Nanobody mutations against a DUF732 domain-containing protein

The target is a DUF732 domain-containing protein from Nostocales: MNKKQLWATALTTPIFALSVLASLTQPSTASSLNIACNTNASTPTVIATVTEDRTAKNITILNFLSQYFSPEDAVQNCQKTAKVLQHLYNTNYANYLTNDKLNSQPVVCAVERRGIDCNHDSAQILFTLNPTANSSQALYEMLGSDFKQAQPPDARTVSRIYSEIKPRKSWWFF

The starting nanobody, numbered sequentially like the target, is: QVQLVETGGGLVQPGGSLRLSCTASGFDFSDFNMTWYRQAPGKQRELVAVINSDGSITNYTDSVRGRFTISRDNTKNMVYLQMNSLKPEDTAVYYCNVWFSGSWGQGTQVTVSS

In silico complex, binder last:
């Protein structure tokens, strides 16, 4: 004769599964910035991809022109520069690109502020150029259109240009 | 977090040599410039030498140029300072760093005395 047990009402709810899913699905903050080298075209290009919600915008930072690089060097320098710039953006140190000549070697570097040269301890050398290259002319030509100054530097003189690469509000308007 | 460990300091006579080593971690070491600094008693920390990511470009403060050599081994995440023709003025605690670091290692003491 089975004794009827009343009151087995222990309901196990899957509340933990819902709480875990809610924690894993926390709303993302509005935007992200990804720096990568695009090698799909003939010219390796450092591109910033700005994503806000479901919309993405590509901003060209640097073109690794065949005038200044062999095909292999263009890819290698593009990939390395993108990786370094991504770190500098992530740590809020990506402010300016500038040119210099160090020990007879033309270079491009990232710096914190205008007026700092590539020899400074707060400068990061990104890549070198052919010893015969004019580094300010090369940087000007390599820069994406959003980063070029209005007039090219004088190609006959040693000059230093500064291009502000710090993210601006105009990058986020889609 | 950037972590830096300096070794190789010691006591040496004038004209002697030492090789300092720095092990670096917490960042992609092979992608960045590395710098040696020194701090003498009662003085501010000063730049000694800089090396770029692949070692193709080096630079030095004037007082050590021709005597000190900076180098790196990217397979070991190490930067070195070969110090030759040491002078009493080179006596200091020596530090390595990367420019975006928010911290310093313990340093390594170099003492040059006759």
């Amino acid at each position: 004769m089975n004794k009827k047990q009343l009151w087995a009402t222990a309901l196990t709810t899957p509340i933990f599964a819902l709480s875990v899913l809610a924690s894993l699905t926390q709303p993302s903050t509005a935007s992200s910035l990804n720096i990568a080298c695009n090698t799909n075209a003939s010219t390796p290009t450092v591109i910033a991809t700005v994503t806000e919600d479901r919309t993405a915008k590509n901003i060209t930072i640097l073109n690794f022109l065949s005038q200044y690089f062999s095909p292999e060097d263009a890819v290698q320098n593009c990939q390395k520069t993108a990786k370094v710039l991504q770190h500098l953006y992530n740590t809020n140190y990506a402010n300016y690109l500038t040119n210099d000549k160090l020990n007879s070697q033309p270079v491009v570097c990232a710096v914190e502020r205008r007026g700092i040269d590539c020899n400074h301890d707060s400068a990061q050398i990104l890549f070198t150029l052919n010893p015969t290259a004019n580094s300010s002319q090369a940087l000007y030509e390599m820069l994406g259109s959003d980063f070029k100054q209005a007039q090219p530097p004088d190609a006959r003189t040693v000059s230093r240009i500064y291009s502000e690469i710090k993210p601006r509000k105009s990058w986020w308007f889609f | 977090q950037v972590q830096l460990v300096e070794t190789g300091g010691g006591l040496v006579q004038p004209g002697g040599s030492l090789r300092l080593s720095c092990t670096a971690s917490g960042f992609d070491f092979s992608d960045f410039n590395m710098t040696w600094y020194r701090q003498a008693p009662g003085k501010q920390r000063e730049l000694v030498a800089v090396i770029n990511s692949d070692g193709s470009i080096t630079n030095y403060t004037d007082s050590v140029r021709g005597r000190f050599t900076i180098s790196r081994d990217n397979t070991k995440n190490m930067v070195y300072l070969q110090m030759n023709s040491l002078k009493p003025e080179d006596t200091a605690v020596y530090y390595c760093n990367v420019w975006f670091s928010g911290s310093w290692g313990q340093g390594t003491q170099v003492t040059v005395s006759s």

Every structure and binding outcome here comes from prediction, and none has been measured.

The first variant combines D28W and S30I in the binder's CDR1, and it comes out behind the starting design in the prediction. D28 forms a salt bridge with the target's K83, whereas tryptophan can only lie against that lysine. S30 grazes the target's K80, and isoleucine finds no stable partner. The lost charge pair is a plausible cause, though the mutations are not tested separately.

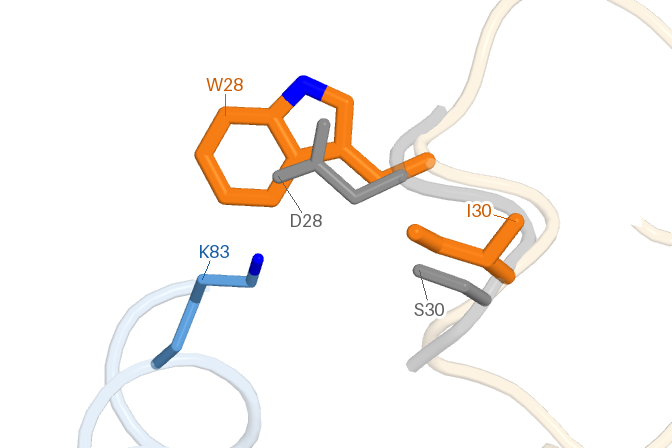
D28W and S30I near the target's K83, with old side chains in gray, new ones in orange and target residues in blue. Throughout, dashed lines are the polar contacts of just the one model drawn; the text goes by what most predictions agree on, which may be fewer bonds.

Pairing D28L with S53N in CDR2 is predicted to weaken binding sharply. Leucine cannot reproduce the salt bridge to the target's K83, and asparagine enlarges a serine at the edge of the target's K80. The variant has no reliable placement on the target, so its new contacts are unknown.

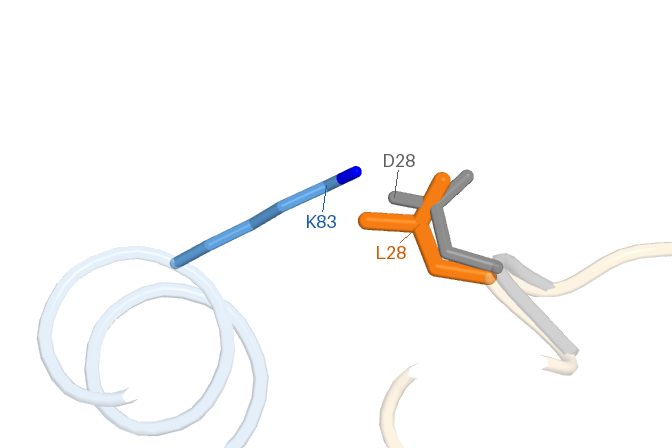
D28L beside the target's K83, with the variant laid onto the earlier design's pose.

With F32L alone in CDR1, computed binding goes down steeply. The phenylalanine ring rests against the target's V84, H87 and Q124, spanning a helix and a strand, and with leucine the docking becomes uncertain. Both residues are hydrophobic, so the site probably needs the breadth and flat face of a ring.

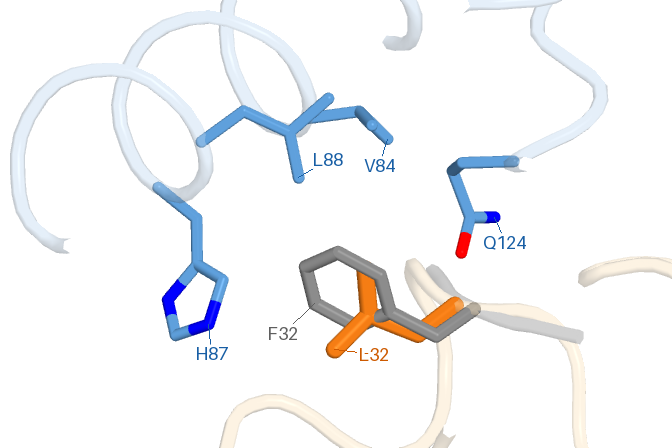
F32L among the target's V84, H87, L88 and Q124.

For S30R together with F100S in CDR3, the predicted effect is strongly negative. Serine removes the ring that lies against the target's H87 and Y93, while arginine brings positive charge near the target's K80. Either could explain why no convincing complex emerges.

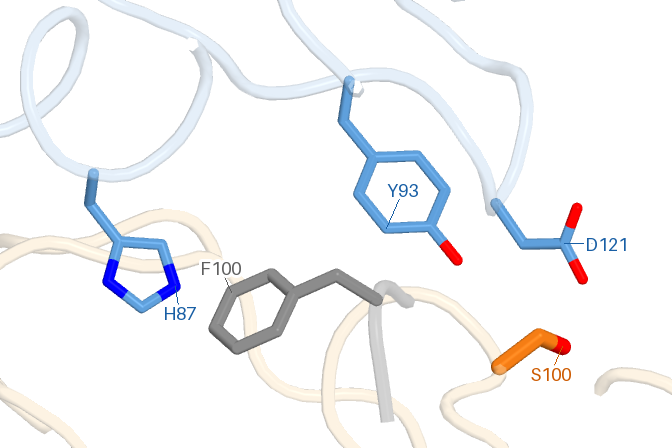
F100S with the target's H87, Y93 and D121, the variant overlaid on the earlier design's pose.

The CDR1 pair S30G and N33S is predicted to impair binding severely, and leaves the binding mode unresolved. N33 hydrogen-bonds to the backbone of the target's A123 and engages Q124 through both its side chain and its backbone. Serine may be too short to preserve that network, although glycine could also loosen the loop.

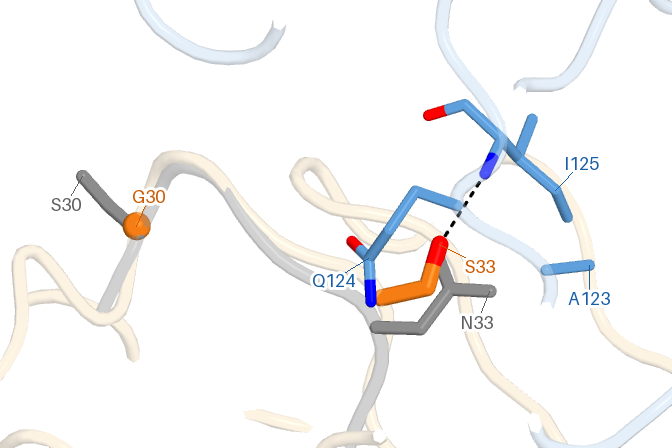
N33S and S30G, shown with the target's A123, Q124 and I125.

The next variant, D31Y with F32Y in CDR1, comes out ahead in the prediction and replaces the starting design as the current lead. Y31 gives up the aspartate's salt bridge to the target's K83, but lies along K80 and K83 and keeps the backbone hydrogen bond to Q124. Y32 retains the ring contacts with the target's V84, H87 and Q124 and adds a hydrogen bond to H87. Elsewhere, the binder's W99 gains a hydrogen bond to the target's Q124, and D28 lets go of K83. Neither salt bridge is therefore indispensable in the model, perhaps because the long hydrocarbon stems of the lysines also offer a useful packing surface.

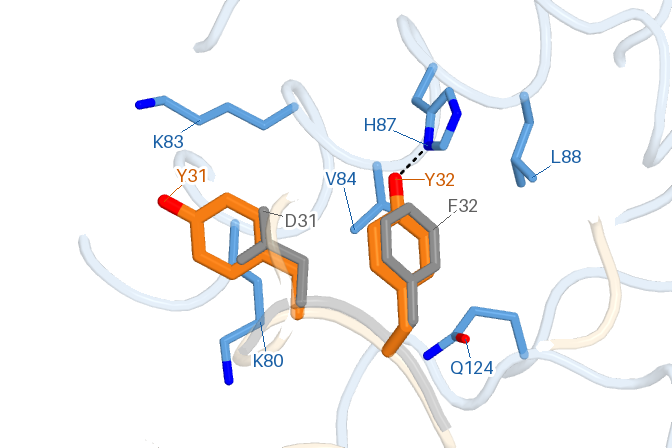
D31Y and F32Y with the target's K80, K83, V84, H87, L88 and Q124.

Y32Q plus F100S falls far behind this lead in the prediction. Both mutations remove a ring that touches the target's H87, and the nanobody can no longer be positioned with confidence. Glutamine can form hydrogen bonds, but presumably offers too little surface to stand in for tyrosine.

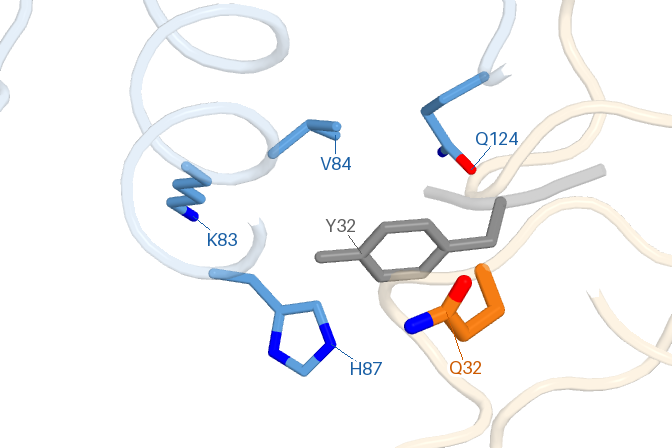
Y32Q near the target's K83, V84, H87 and Q124.

When Y31A is combined with F100P, computed binding drops a long way and no dependable structure results. Alanine has little with which to cover the target's K80 and K83. Proline takes a ring away from the target's H87 and constrains the short CDR3, so the loss may reflect packing, loop shape or both.

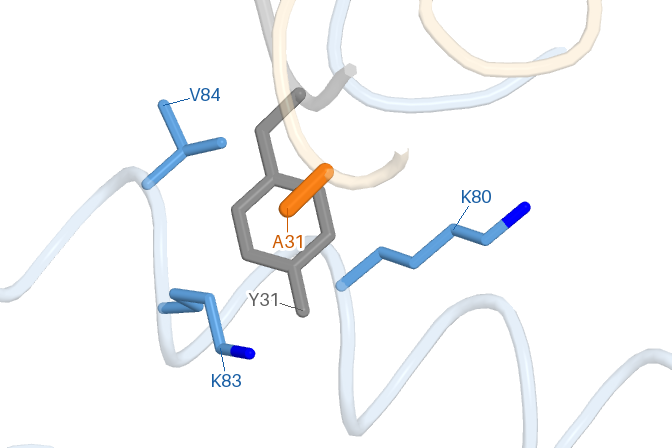
Y31A beside the target's K80, K83 and V84.

T35L in CDR1 and N52W in CDR2 together have a large negative predicted effect. T35 only brushes the target's D121, and N52 sits against its I125. Both replacements are bulkier, and leucine puts a nonpolar group near a carboxylate. Crowding is a reasonable guess, but the modelled complex is too uncertain to confirm it.

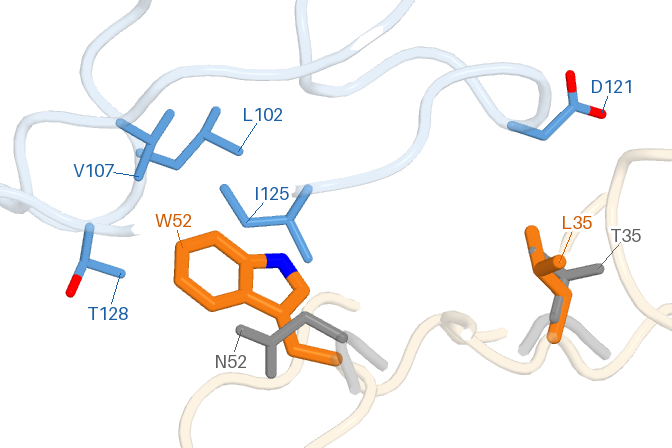
N52W and T35L with the target's L102, V107, D121, I125 and T128.

F100W on its own is predicted to strengthen binding, and it joins the two tyrosines in the current lead. In the previous lead, F100 contacts only the target's H87, whereas the larger indole reaches both H87 and Y93. The binder's framework residue Y37 loses its hydrogen bond and packing with the target's D121, but the broader aromatic contact appears to outweigh that.

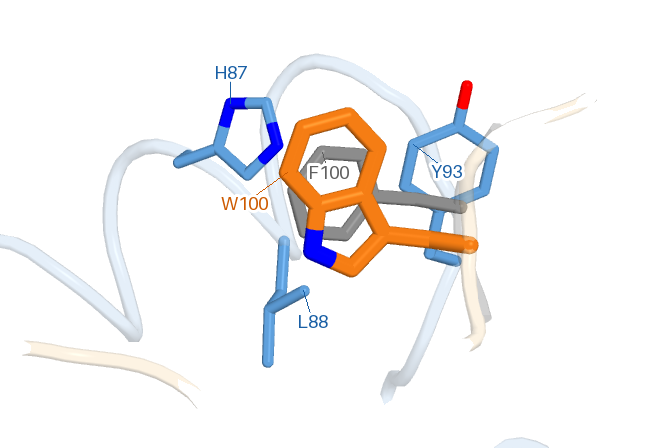
F100W next to the target's H87, L88 and Y93.

Y31F with I57D in CDR2 sends computed binding down sharply, with no trustworthy docking. Y31F removes just a hydroxyl from the ring lying on the target's K80, K83 and V84. I57D is chemically more drastic, placing a charge where isoleucine nestles among the target's L102, Q105, I125 and T128. The cost of burying an aspartate is the likelier explanation, though the pair cannot establish it.

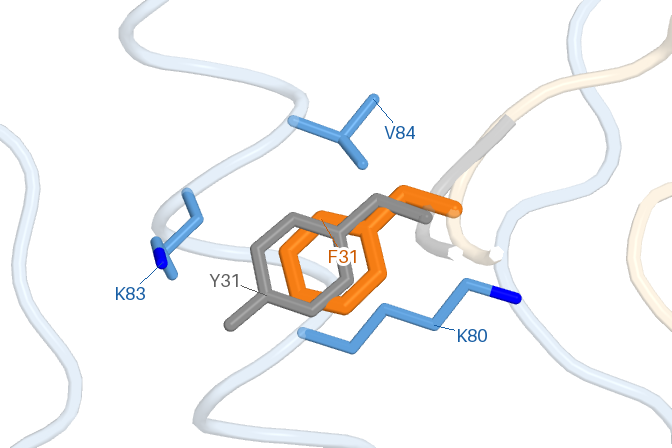
Y31F alongside the target's K80, K83 and V84.

Reverting one tyrosine with Y32F is predicted to weaken binding. Phenylalanine still meets the target's H87 and Q124, but both it and the binder's Y31 lose touch with the target's V84. This isolates a benefit of the hydroxyl. Since Y32 shows no hydrogen bond to H87 in the current lead, the benefit may lie in how the ring and its loop are seated.

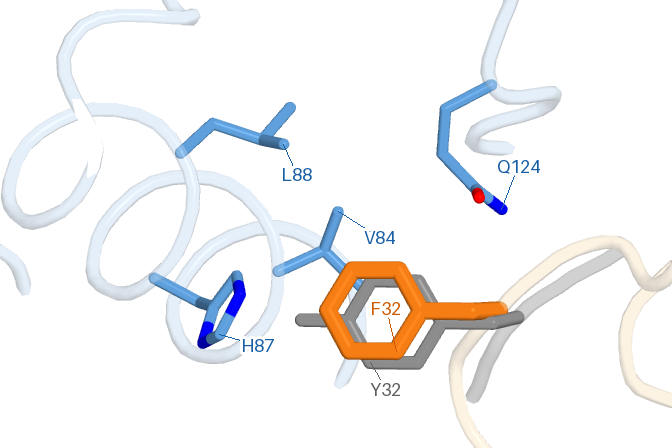
Y32F with the target's V84, H87, L88 and Q124.

The single mutation Y31R is predicted to impair binding heavily. Tyrosine covers the target's K80, K83 and V84, while the arginine variant has no well-defined position on the target. Repulsion from the lysines would fit, given that both an acidic and a neutral residue are accommodated here.

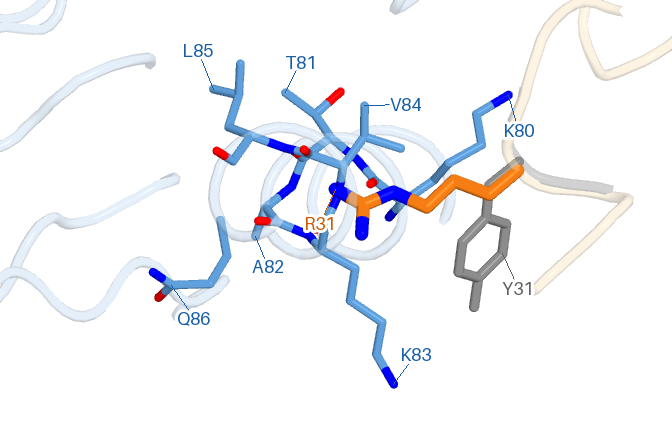
Y31R by target residues K80 through Q86, with the variant superposed on the earlier design's pose.

A variant carrying S53Y and N59V in CDR2 comes out far behind in the prediction. S53 hydrogen-bonds to the target's K80 in the current lead. Tyrosine instead presses against K80, V84, I125 and L126 and hydrogen-bonds to the L126 backbone, while V59 trades a faint contact with the target's N119 for packing on L102. The whole nanobody shifts, bringing its D28 and Y31 onto the target's H87 and its Y32 onto Y93. In the move, Y31 loses the target's K80 and its backbone bond to Q124, and Y32 leaves V84. The new local contacts seem to come at the expense of CDR1's fit.

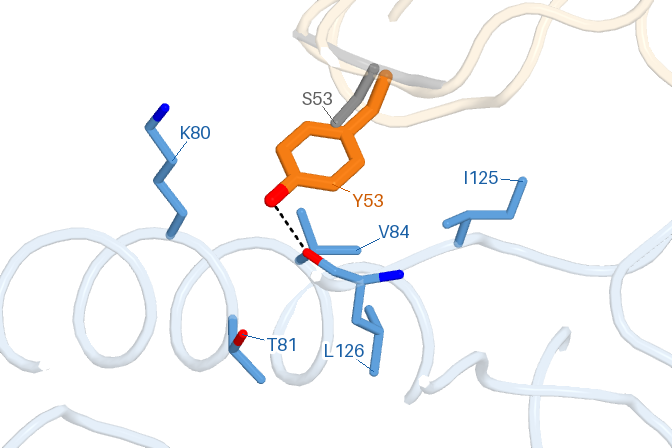
S53Y with the target's K80, T81, V84, I125 and L126, the old binder laid onto the new pose.

For Y32L, the predicted effect is large and negative. Without the ring against the target's V84, H87 and Q124, the model settles on no clear arrangement. This echoes F32L in a different background and supports a need for an aromatic side chain.

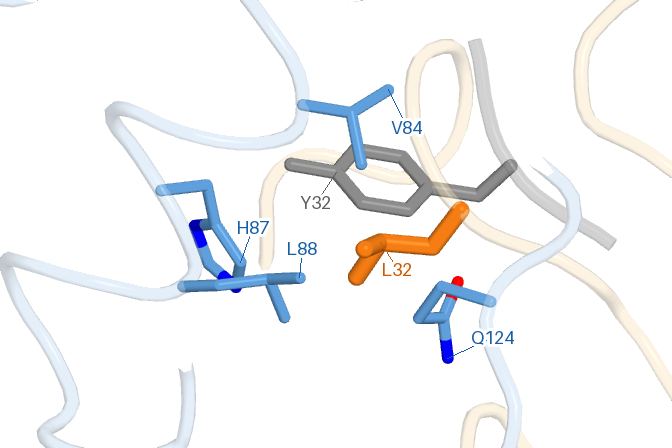
Y32L among the target's V84, H87, L88 and Q124.

Computed binding falls steeply with Y31G and S53N, and the interface becomes ambiguous. Glycine removes the side chain covering the target's K80, K83 and V84 and makes CDR1 more flexible. Asparagine may also disturb the serine's hydrogen bond to K80, so the loss cannot be assigned to either mutation.

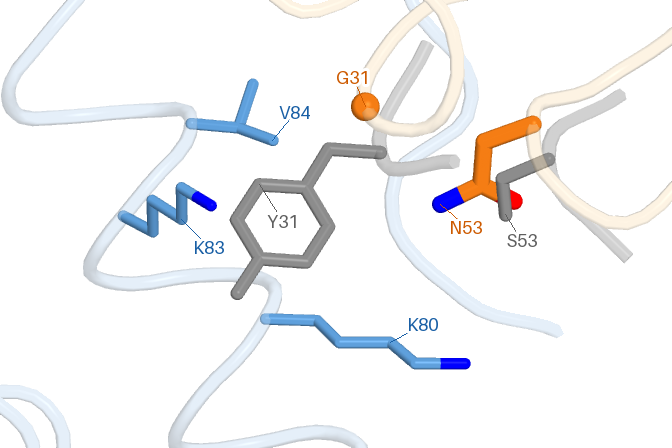
Y31G and S53N near the target's K80, K83 and V84.

Y31L combined with W99V in CDR3 is predicted to improve binding, and both mutations enter the current lead. Leucine keeps the tyrosine's contacts with the target's K80, K83 and V84, along with the backbone bond to Q124, so a ring is not required there. Valine retains the target's Y93 and S122 but gives up the tryptophan's contacts with L88 and Q124, including a hydrogen bond. The binder's W100 now reaches the target's L88, and Y37 regains its hydrogen bond to D121, although S53 loses its bond to K80. A smaller residue at position 99 may let its neighbors settle better, but leucine could equally contribute to the gain.

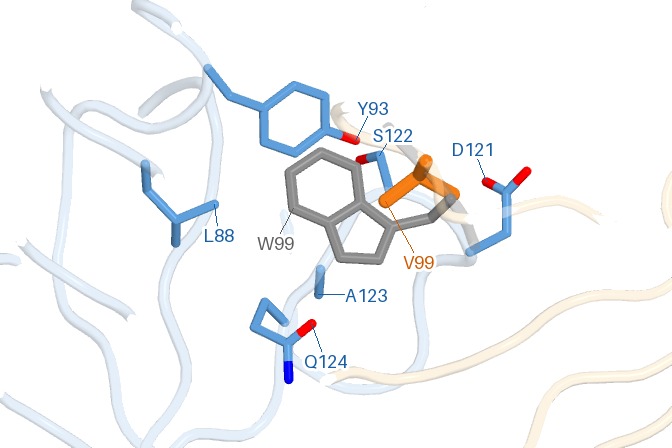
W99V with the target's L88, Y93, D121, S122, A123 and Q124.

Y32R together with I57R is predicted to weaken binding greatly, and yields no credible complex. One arginine replaces the ring against the target's V84, H87 and Q124, and the other replaces the isoleucine against L102, Q105, I125 and T128. Both closely packed sites are probably poor places for a long, charged side chain.

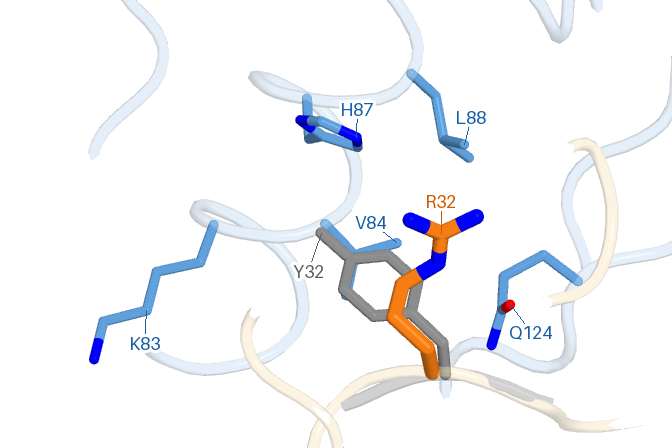
Y32R near the target's K83, V84, H87, L88 and Q124, with the variant placed on the earlier design's pose.

The best design overall carries D31L, F32Y, W99V and F100W. It has a confidently modelled interface and comes out far ahead of the starting nanobody in the prediction.

Its sequence is: QVQLVETGGGLVQPGGSLRLSCTASGFDFSLYNMTWYRQAPGKQRELVAVINSDGSITNYTDSVRGRFTISRDNTKNMVYLQMNSLKPEDTAVYYCNVVWSGSWGQGTQVTVSS

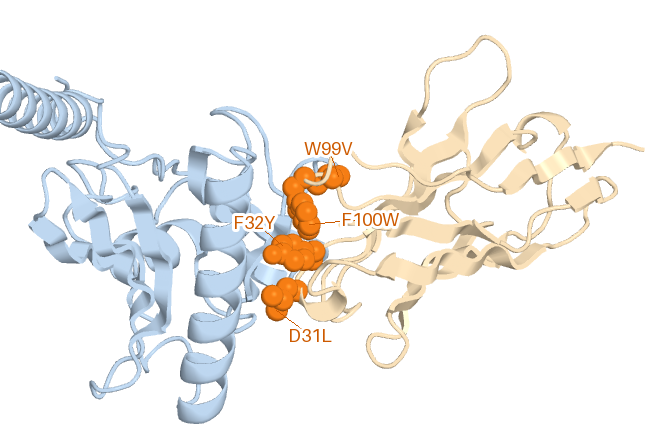
The whole final complex, with the target in pale blue, the binder in pale orange and side chains that differ from the start as orange spheres.

Against this target, the predictions favor aromatic residues on the helical surface around H87. Binder position 32 does best with tyrosine, which contacts the target's V84, H87 and Q124. Position 100 prefers tryptophan to phenylalanine and covers the target's H87, L88 and Y93. These two preferences rest on single mutations. Beside them, the favored combination is leucine at position 31, lying on the target's K80, K83 and V84, and a compact valine at position 99, against Y93 and S122.

The rest of the modelled interface comes from unchanged binder residues. N33 hydrogen-bonds to the target's A123 and Q124, Y37 to D121, and N59 to N119. The binder's L47 rests against the target's D121, N52 against I125, and I57 in the patch around L102 and I125. Keeping these polar partners and the hydrophobic residue at 57 is consistent with the predictions, though none is tested alone.

The clearest things to avoid are leucine at binder position 32 and arginine at 31. Paired mutations also caution against charge at 57, extra bulk at 35, 52 or 53, a shorter side chain at 33, and losing the ring at 100. Added contacts are favored only so long as CDR1 stays seated between the target's V84 and Q124.